Q: What is the target?

A: It is a SnoaL-like domain-containing protein from Fusarium, possibly just one domain of it.

Q: The binder is a nanobody, and these are the starting sequences.

Target: MLLSHLSIFLFAACGTSCTAPEPHTHDHKEDQTPANQQTYIKPLPCNAIIPAPSEQITSQRFQQFVNDFVVKKDLSGAFSLISSNYINHHPGAEDGPDAAWELLSPIWPNNTFQLRRTLFKGNFGWLNYHSSTAGEIIDKFRWENGCIVEHWDDGEVWPTAVVHEEL

Nanobody: QVQLQESGGGLVQAGGSLRLSCAGSGRTSSIFVTAWFRQAPGKEREFVSSIIWKDGITVYRDSVKGRFTIARDNAANAVYLQMNSLKPEDTAVYYCAAPVRSFGSAYWGQGTQVTVSS

A model of the two together, with the target as the first chain:
């Protein structure tokens, strides 16, 4: 037989044990993030809750959004709290979350985040975090009927006293 | 207020190449990612590729990996999509987009037609 030739092919016996972690090379990038193992499913828009929930319940929903968005990187969970009637402040932007979903869902698993702080007061939530792609971010969210209906992230500063901010 | 303008589309035979450009103007310092999307007649718009401005990390749709290359030019405020080994299935209007940091919007270009003849 070819055994004398194959006695040098330790790879046949050790091929599986000598297989360096080739699967680990592929696993390193895709298995590091739970969201990458979970296919993002685009959620239904947030349904308005009528009558409007209390500030306390809305604050809990805001904390759920924060946890989903930047802690768990569960983009489906985060977007399930966004109204289809989401108001854009930029005149040339499209209404609703669809464009942001299309842009973010393919790339969200590649972001890393460090949560800094949150504040919820009245119908507004503030979220401060570091994004590996965008740097330090302060987001302001307006809530209506248990859903996010408006967002600001440009030039926002952390509020010192939200209730006295009248011009 | 970011405006995006695509260019570089056209007609090319299968196996050919095109280079698309996405030029940004206005308040471009707020752009942190630029993406390419495409929409073929009768189909939904689909993601093609993206690049993160800060560190150059790229993402590709599986069907274009190895054929398309996305790159940035910080000095020109532009992103390019080099499309090689084009197939008739790549025929679409190609859009560049830059998400606003709000969840409800992105800045979109007007699109550029790419047609790949067999």
């Amino acid at each position: 037989m070819l055994l004398s030739h194959l006695s040098i092919f330790l790879f046949a016996a050790c091929g599986t044990s000598c297989t360096a972690p080739e699967p680990h090379t592929h696993d390193h990038k895709e298995d590091q993030t739970p969201a990458n193992q979970q296919t993002y499913i685009k959620p239904l828009p947030c349904n308005a809750i009528i009558p409007a929930p209390s500030e306390q319940i809305t604050s809990q929903r805001f904390q759920q959004f924060v946890n989903d968005f930047v802690v768990k990187k569960d983009l489906s969970g985060a977007f399930s709290l966004i109204s289809s009637n989401y108001i854009n402040h930029h005149p040339g932007a499209e209404d609703g979350p669809d464009a942001a979903w299309e842009l973010l869902s393919p790339i969200w698993p590649n972001n890393t985040f460090q949560l800094r702080r949150t504040l919820f007061k009245g119908n507004f939530g503030w979220l401060n975090y570091h994004s590996s792609t965008a740097g330090e971010i302060i987001d302001k969210f307006r809530w209506e009927n248990g859903c996010i209906v408006e967002h600001w992230d440009d030039g926002e500063v952390w509020p010192t006293a939200v209730v006295h901010e009248e011009l | 207020q970011v405006q995006l303008q695509e260019s570089g589309g056209g007609l090319v035979q299968a196996g050919g190449s095109l280079r698309l450009s996405c030029a940004g103007s206005g308040r471009t310092s707020s752009i942190f990612v630029t993406a390419w999307f495409r929409q073929a007649p009768g189909k939904e718009r689909e993601f093609v590729s993206s690049i993160i401005w800060k560190d150059g990390i790229t993402v590709y749709r599986d069907s274009v990996k190895g054929r398309f290359t996305i790159a940035r030019d910080n000095a020109a405020n532009a992103v390019y999509l080099q499309m090689n080994s084009l197939k008739p299935e790549d025929t679409a209007v190609y859009y560049c987009a830059a998400p606003v940091r709000s969840f409800g919007s992105a800045y979109w270009g007007q699109g550029t037609q790419v047609t790949v003849s067999s």

Where is the site?

A: It spans the target's helical F65, F69 and L103, strand residues such as Y129 and F141, and loop residues such as N88 and D153. The nanobody meets it with all three CDR loops and some framework. Numbering is sequential along each chain, with no antibody scheme. All structures and binding effects here are computed predictions, not laboratory measurements.

Q: In the nanobody, K54 of CDR2 grazes target S132, and V100 of CDR3 grazes target D153. Is the K54->E/V100->A mutant a stronger binder?

A: No, it is predicted to be weaker, so the starting design stays the baseline. No reliable pose emerges, which leaves the cause open.

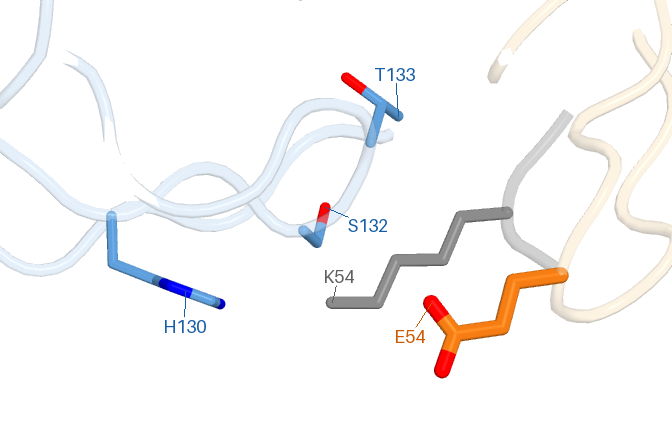
K54->E near target H130, S132 and T133, with the old side chain gray, the new one orange and target residues blue. The close-ups each come from a single predicted structure, whose polar contacts are dashed; a bond that most other predictions lack is treated as absent in the text.

Q: D55 in CDR2 has no steady contact, and P99 in CDR3 rests on target L103. Does D55->N/P99->M hurt binding?

A: No, it is predicted to help, and this mutant becomes the baseline. N55 only brushes target T133, while M99 lies against target A100, L103 and L104. The longer, flexible methionine plausibly covers more of this hydrophobic helix, though neither change is tested alone.

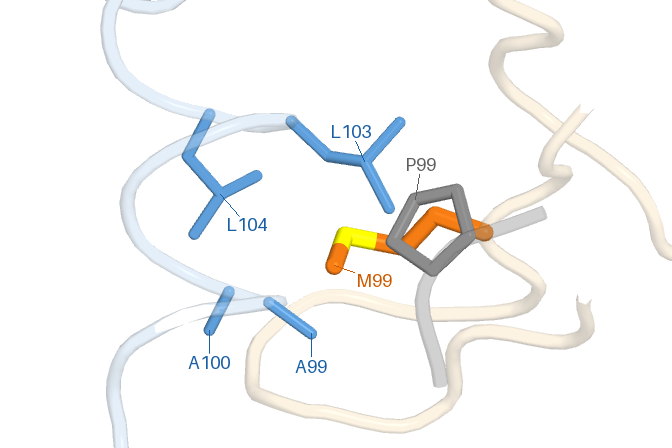
P99->M beside target A99, A100, L103 and L104.

Q: V33 in CDR1 contacts target I107, and R101 in CDR3 now just skims target E136, I137 and D153. What consequence does V33->A/R101->G have?

A: Predicted binding becomes much stronger, and both changes join the baseline. A33 loses steady contact and G101 hardly reaches target D153, but the backbones of nanobody S102 and F103 gain hydrogen bonds to target D153 and Y86, respectively. Glycine may let CDR3 settle better, although the alanine could also contribute.

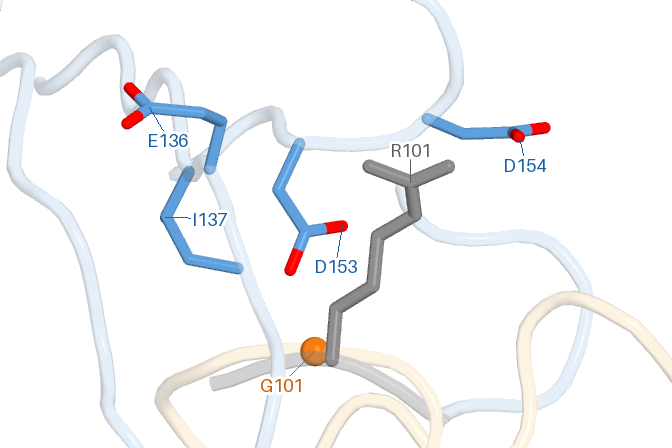
R101->G near target E136, I137, D153 and D154.

Q: I57 in CDR2 leans on target N110. Would I57->L help or hurt?

A: Neither, really: predicted binding is about the same, and the baseline keeps isoleucine. Leucine makes the same contact, so the branching seems to matter little.

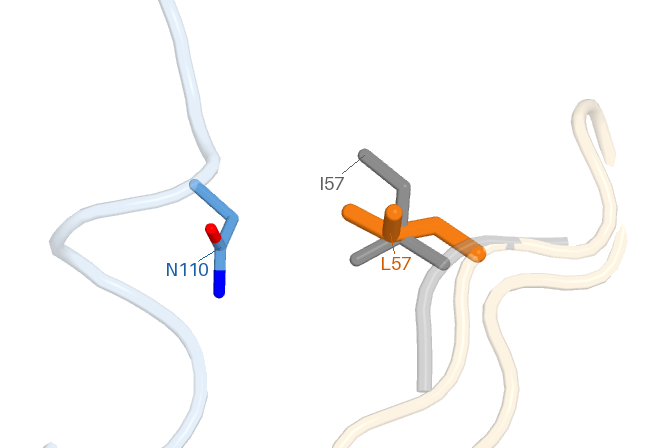
I57->L beside target N110.

Q: S102 in CDR3 hydrogen-bonds to target Y129 and D139, and through its backbone to D153. Is the S102->H mutant a stronger binder?

A: Yes, it is predicted to be stronger, and it becomes the baseline. Histidine keeps a hydrogen bond to target Y129 while nestling against that residue, F69, L104 and I137. Its polar ring probably fills space that serine leaves empty. Nanobody I52 also gains contact with target I107 and N110.

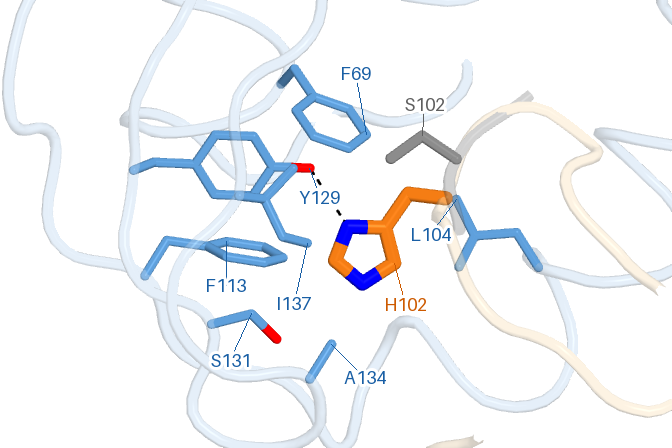
S102->H among target F69, L104, Y129 and I137.

Q: G104 in CDR3 lightly touches target N88, A93, E94, A100 and L103. Does G104->E hurt binding?

A: Yes, it badly hurts predicted binding. Glutamate makes only glancing contacts, with target N88, A100, L103 and H151, and nanobody H102 loses target F69. A charged side chain in this close space probably unsettles the loop.

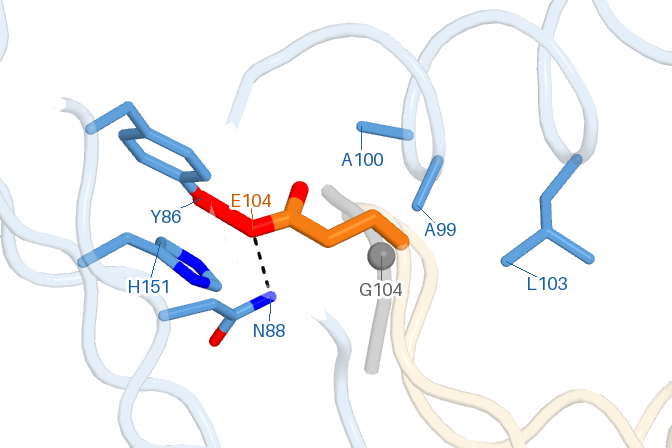
G104->E near target N88, A100, L103 and H151.

Q: I57 sits on target N110, and H102 lies among target F69, L104, Y129 and I137. What consequence does I57->L/H102->K have?

A: Predicted binding becomes much weaker. The pose shifts, and K102 lies against target A134 and I137 with a backbone bond to D153, giving up F69, L104 and Y129. Since I57->L alone is neutral, lysine is the likely cause, its charged chain being a poor substitute for a ring in largely hydrophobic surroundings.

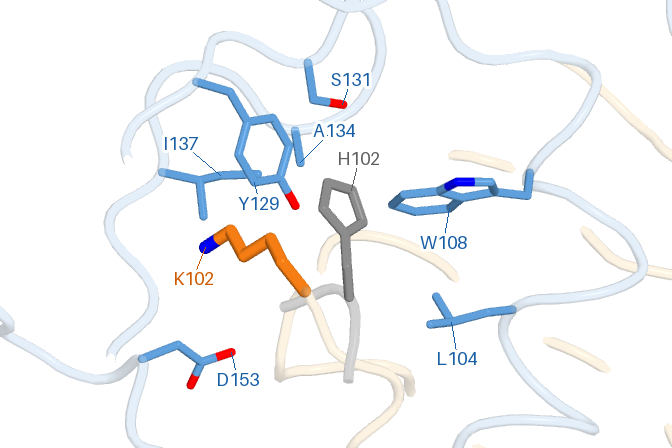
H102->K near target L104, Y129, A134, I137 and D153.

Q: Next to H102 and its bond to target Y129, nanobody F103 sits among target F65, F69, F79, D139, F141 and H151, its backbone bonded to Y86 and N88. Would H102->T/F103->N help or hurt?

A: Hurt, and greatly, the predictions say. In a shifted pose, T102 retains only target I137. N103 hydrogen-bonds to target H151 and still meets F69 and F141, but loses F65, F79 and the backbone bonds. Smaller polar residues probably underfill this aromatic pocket, though their separate effects are unknown.

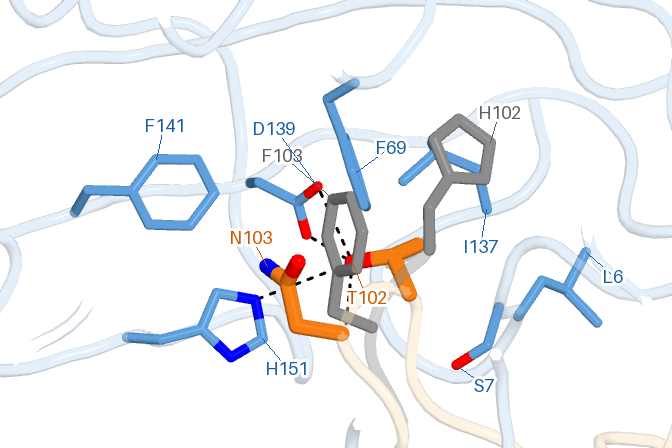
H102->T/F103->N near target F69, I137, F141 and H151.

Q: F32 in CDR1 covers target T133 and A134. S105 in CDR3 hydrogen-bonds to target N88 and D153 and rests on H90. Is the F32->Y/S105->E mutant a stronger binder?

A: No, it is predicted to be weaker. Y32 keeps the same partners. E105 bonds to target N88 and H151 but brings a negative charge close to D153. That repulsion may contribute, although the tyrosine cannot be ruled out.

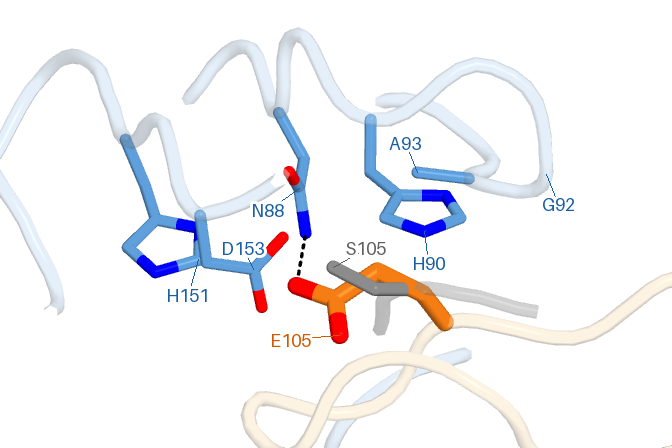
S105->E near target N88, H90, H151 and D153.

Q: G104 skims the target near N88 and A93, while S105 bonds to target N88 and D153. Does G104->S/S105->P hurt binding?

A: Yes, the predicted loss is large. S104 meets target H90 and bonds to D153 through its backbone, while P105 merely rests on target A93. Proline has no hydroxyl to replace serine's bonds, and both changes may restrict the loop's shape.

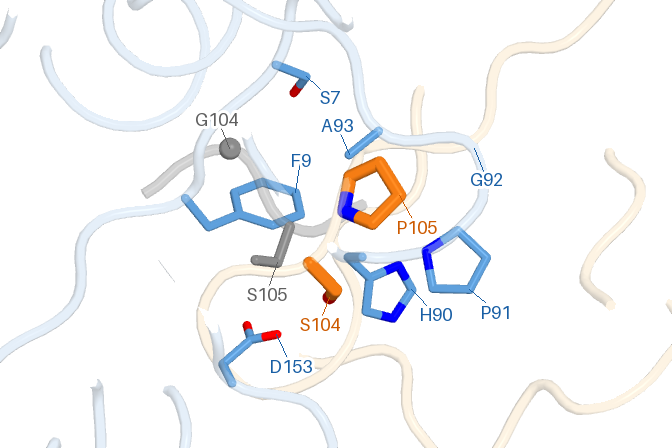
G104->S/S105->P near target H90, A93 and D153.

Q: What consequence does S105->N have on its own, given serine's bonds to target N88 and D153 and its contact with H90?

A: Predicted binding becomes much weaker. Asparagine keeps all those partners, so the local contacts don't explain it. Nanobody M99 loses target L104 and nanobody H102 loses target F69, hinting that the larger residue nudges CDR3 out of place.

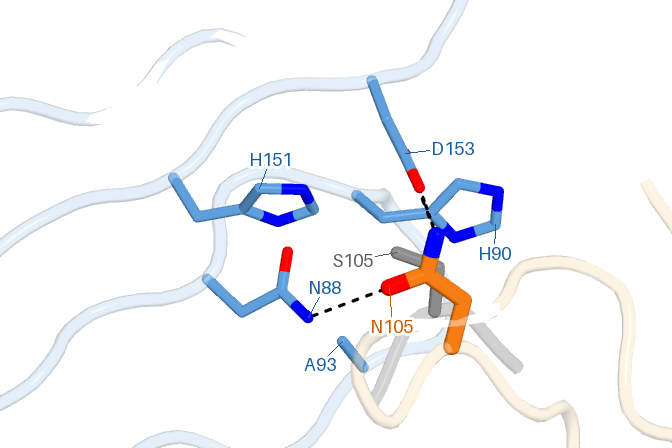
S105->N beside target N88, H90 and D153.

Q: Would G104->S/S105->W help or hurt, replacing glycine's light touch around target A93 and serine's bonds to target N88 and D153?

A: It is predicted to hurt severely. The mutant has no dependable pose from which to read contacts. Tryptophan may be too bulky here, but the glycine is lost as well.

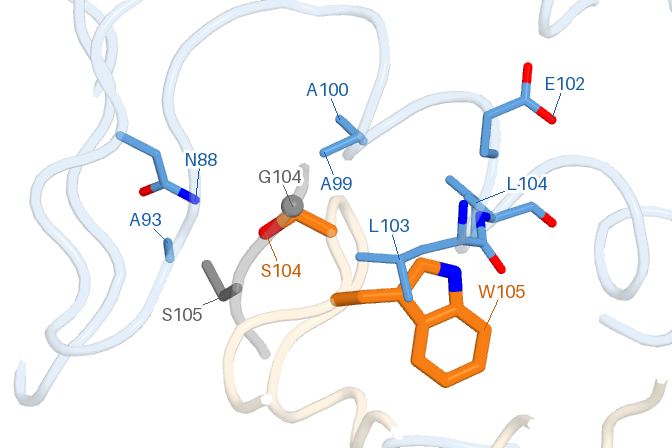
G104->S/S105->W laid onto the baseline's pose, near target N88, A93, A100 and L103.

Q: In CDR2, S50 just reaches target I107, and K54 brushes target S132 and T133. Is the S50->R/K54->L mutant a stronger binder?

A: No, it is predicted to be far weaker. R50 presses on target I107, L54 finds no steady partner, and the pose moves. Nanobody I52 loses target I107 and N110, and nanobody V59 loses target P106. The long, charged arginine may push this face off the hydrophobic helix, though losing K54 could matter too.

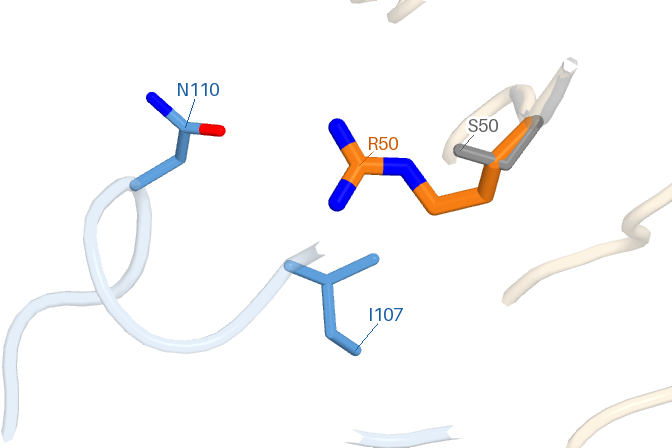
S50->R near target I107 and N110, with the old binder laid onto the new pose.

Q: I57 touches target N110, and S105 bonds to target N88 and D153. Does I57->Y/S105->G hurt binding?

A: Yes, predicted binding falls sharply. Y57 still touches target N110, but G105 only grazes target N88, H90 and A93. Losing serine's hydrogen bonds is a plausible cause, though this pair cannot separate the changes.

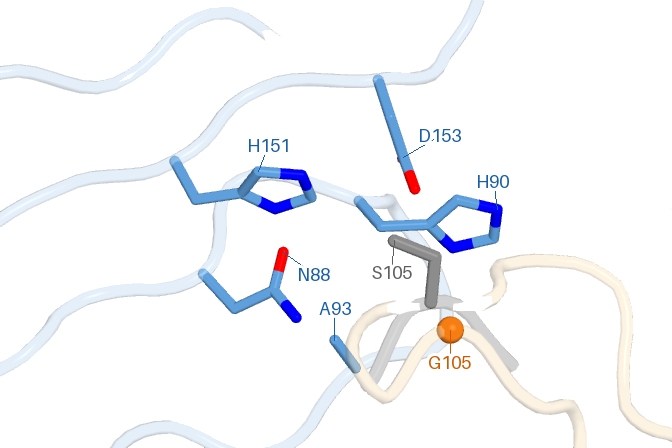
S105->G, from the paired mutant, near target N88, H90 and D153.

Q: What consequence does S105->G have alone, in place of the serine bonded to target N88 and D153?

A: Predicted binding again becomes much weaker, so the tyrosine isn't needed for such a loss. Glycine makes neither bond, and nanobody M99 and H102 lose target L104 and F69, respectively. Since asparagine keeps the bonds and also fares badly, the site seems to need both hydrogen bonding and serine's small size.

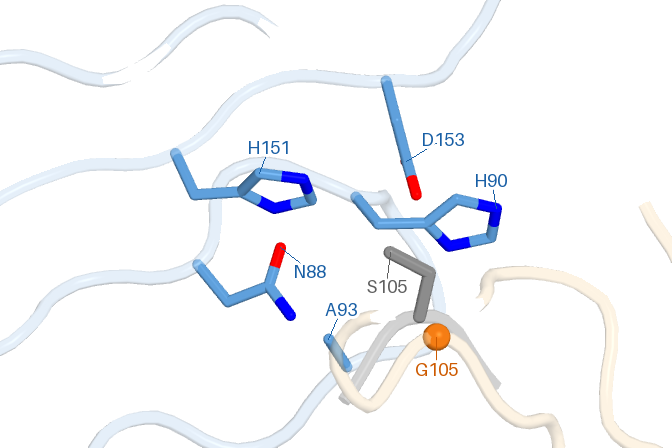
S105->G alone, near target N88, H90 and D153.

Q: I52 in CDR2 contacts target I107, N110 and T133, and F103 fills the pocket around target F65, F69, F79 and F141. Would I52->M/F103->L help or hurt?

A: Hurt, according to the predictions. M52 loses target N110. The leucine keeps the backbone bonds and much of the pocket, but no longer reaches target F65 or D139. It may fill the space less well than a ring, though either change could be responsible.

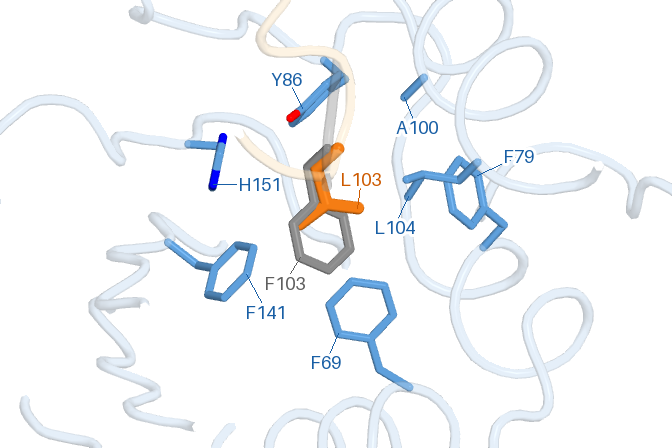
F103->L among target F69, F79, Y86, F141 and H151.

Q: F32 lies on target T133 and A134, and F103 sits in that same aromatic pocket. Is the F32->M/F103->M mutant a stronger binder?

A: No, it is predicted to be weaker. M32 keeps its partners. M103 retains the backbone bonds and gains packing against target Y86, but loses F79 and D139, while nanobody H102 trades its bond to target Y129 for one to S131. The pocket probably prefers a flat ring, although position 32 loses one too.

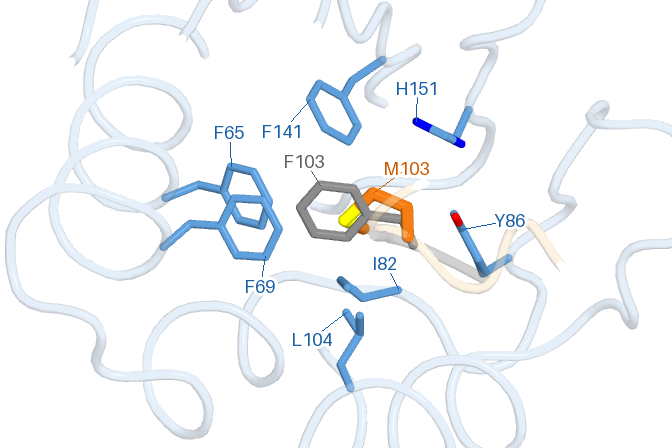
F103->M among target F65, F69, Y86, F141 and H151.

Q: Which design is best overall?

A: The baseline carrying V33->A/D55->N/P99->M/R101->G/S102->H. It is predicted to bind far better than the start, with a confidently modelled interface.

Final nanobody: QVQLQESGGGLVQAGGSLRLSCAGSGRTSSIFATAWFRQAPGKEREFVSSIIWKNGITVYRDSVKGRFTIARDNAANAVYLQMNSLKPEDTAVYYCAAMVGHFGSAYWGQGTQVTVSS

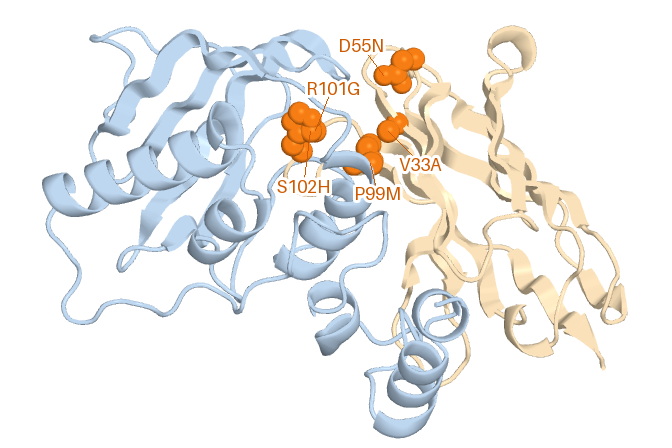
The final complex, with the target pale blue, the nanobody pale orange and side chains that differ from the start as orange spheres.

Q: What does this target want from a binder?

A: The predictions favor a closely fitted CDR3. That means phenylalanine at 103 among the target's aromatic rings, histidine at 102 bonded to target Y129, glycine at 104, and a compact serine at 105 bonded to target N88 and D153. Methionine at 99, on the target's hydrophobic helix, and glycine at 101 also look useful, though each arrives with another change.

Around that loop, nanobody F37, F47, I52, V59 and W108 cover target L103, P106 and I107, nanobody F32 covers target T133 and A134, and nanobody R45 forms a salt bridge with target E94. Position 57 accepts isoleucine or leucine.

The predictions disfavor lysine at 102, glutamate at 104, and either enlarging serine 105 or removing its side chain. Less certainly, since the evidence comes from paired changes, they argue against arginine at 50 and against giving up the ring at 103.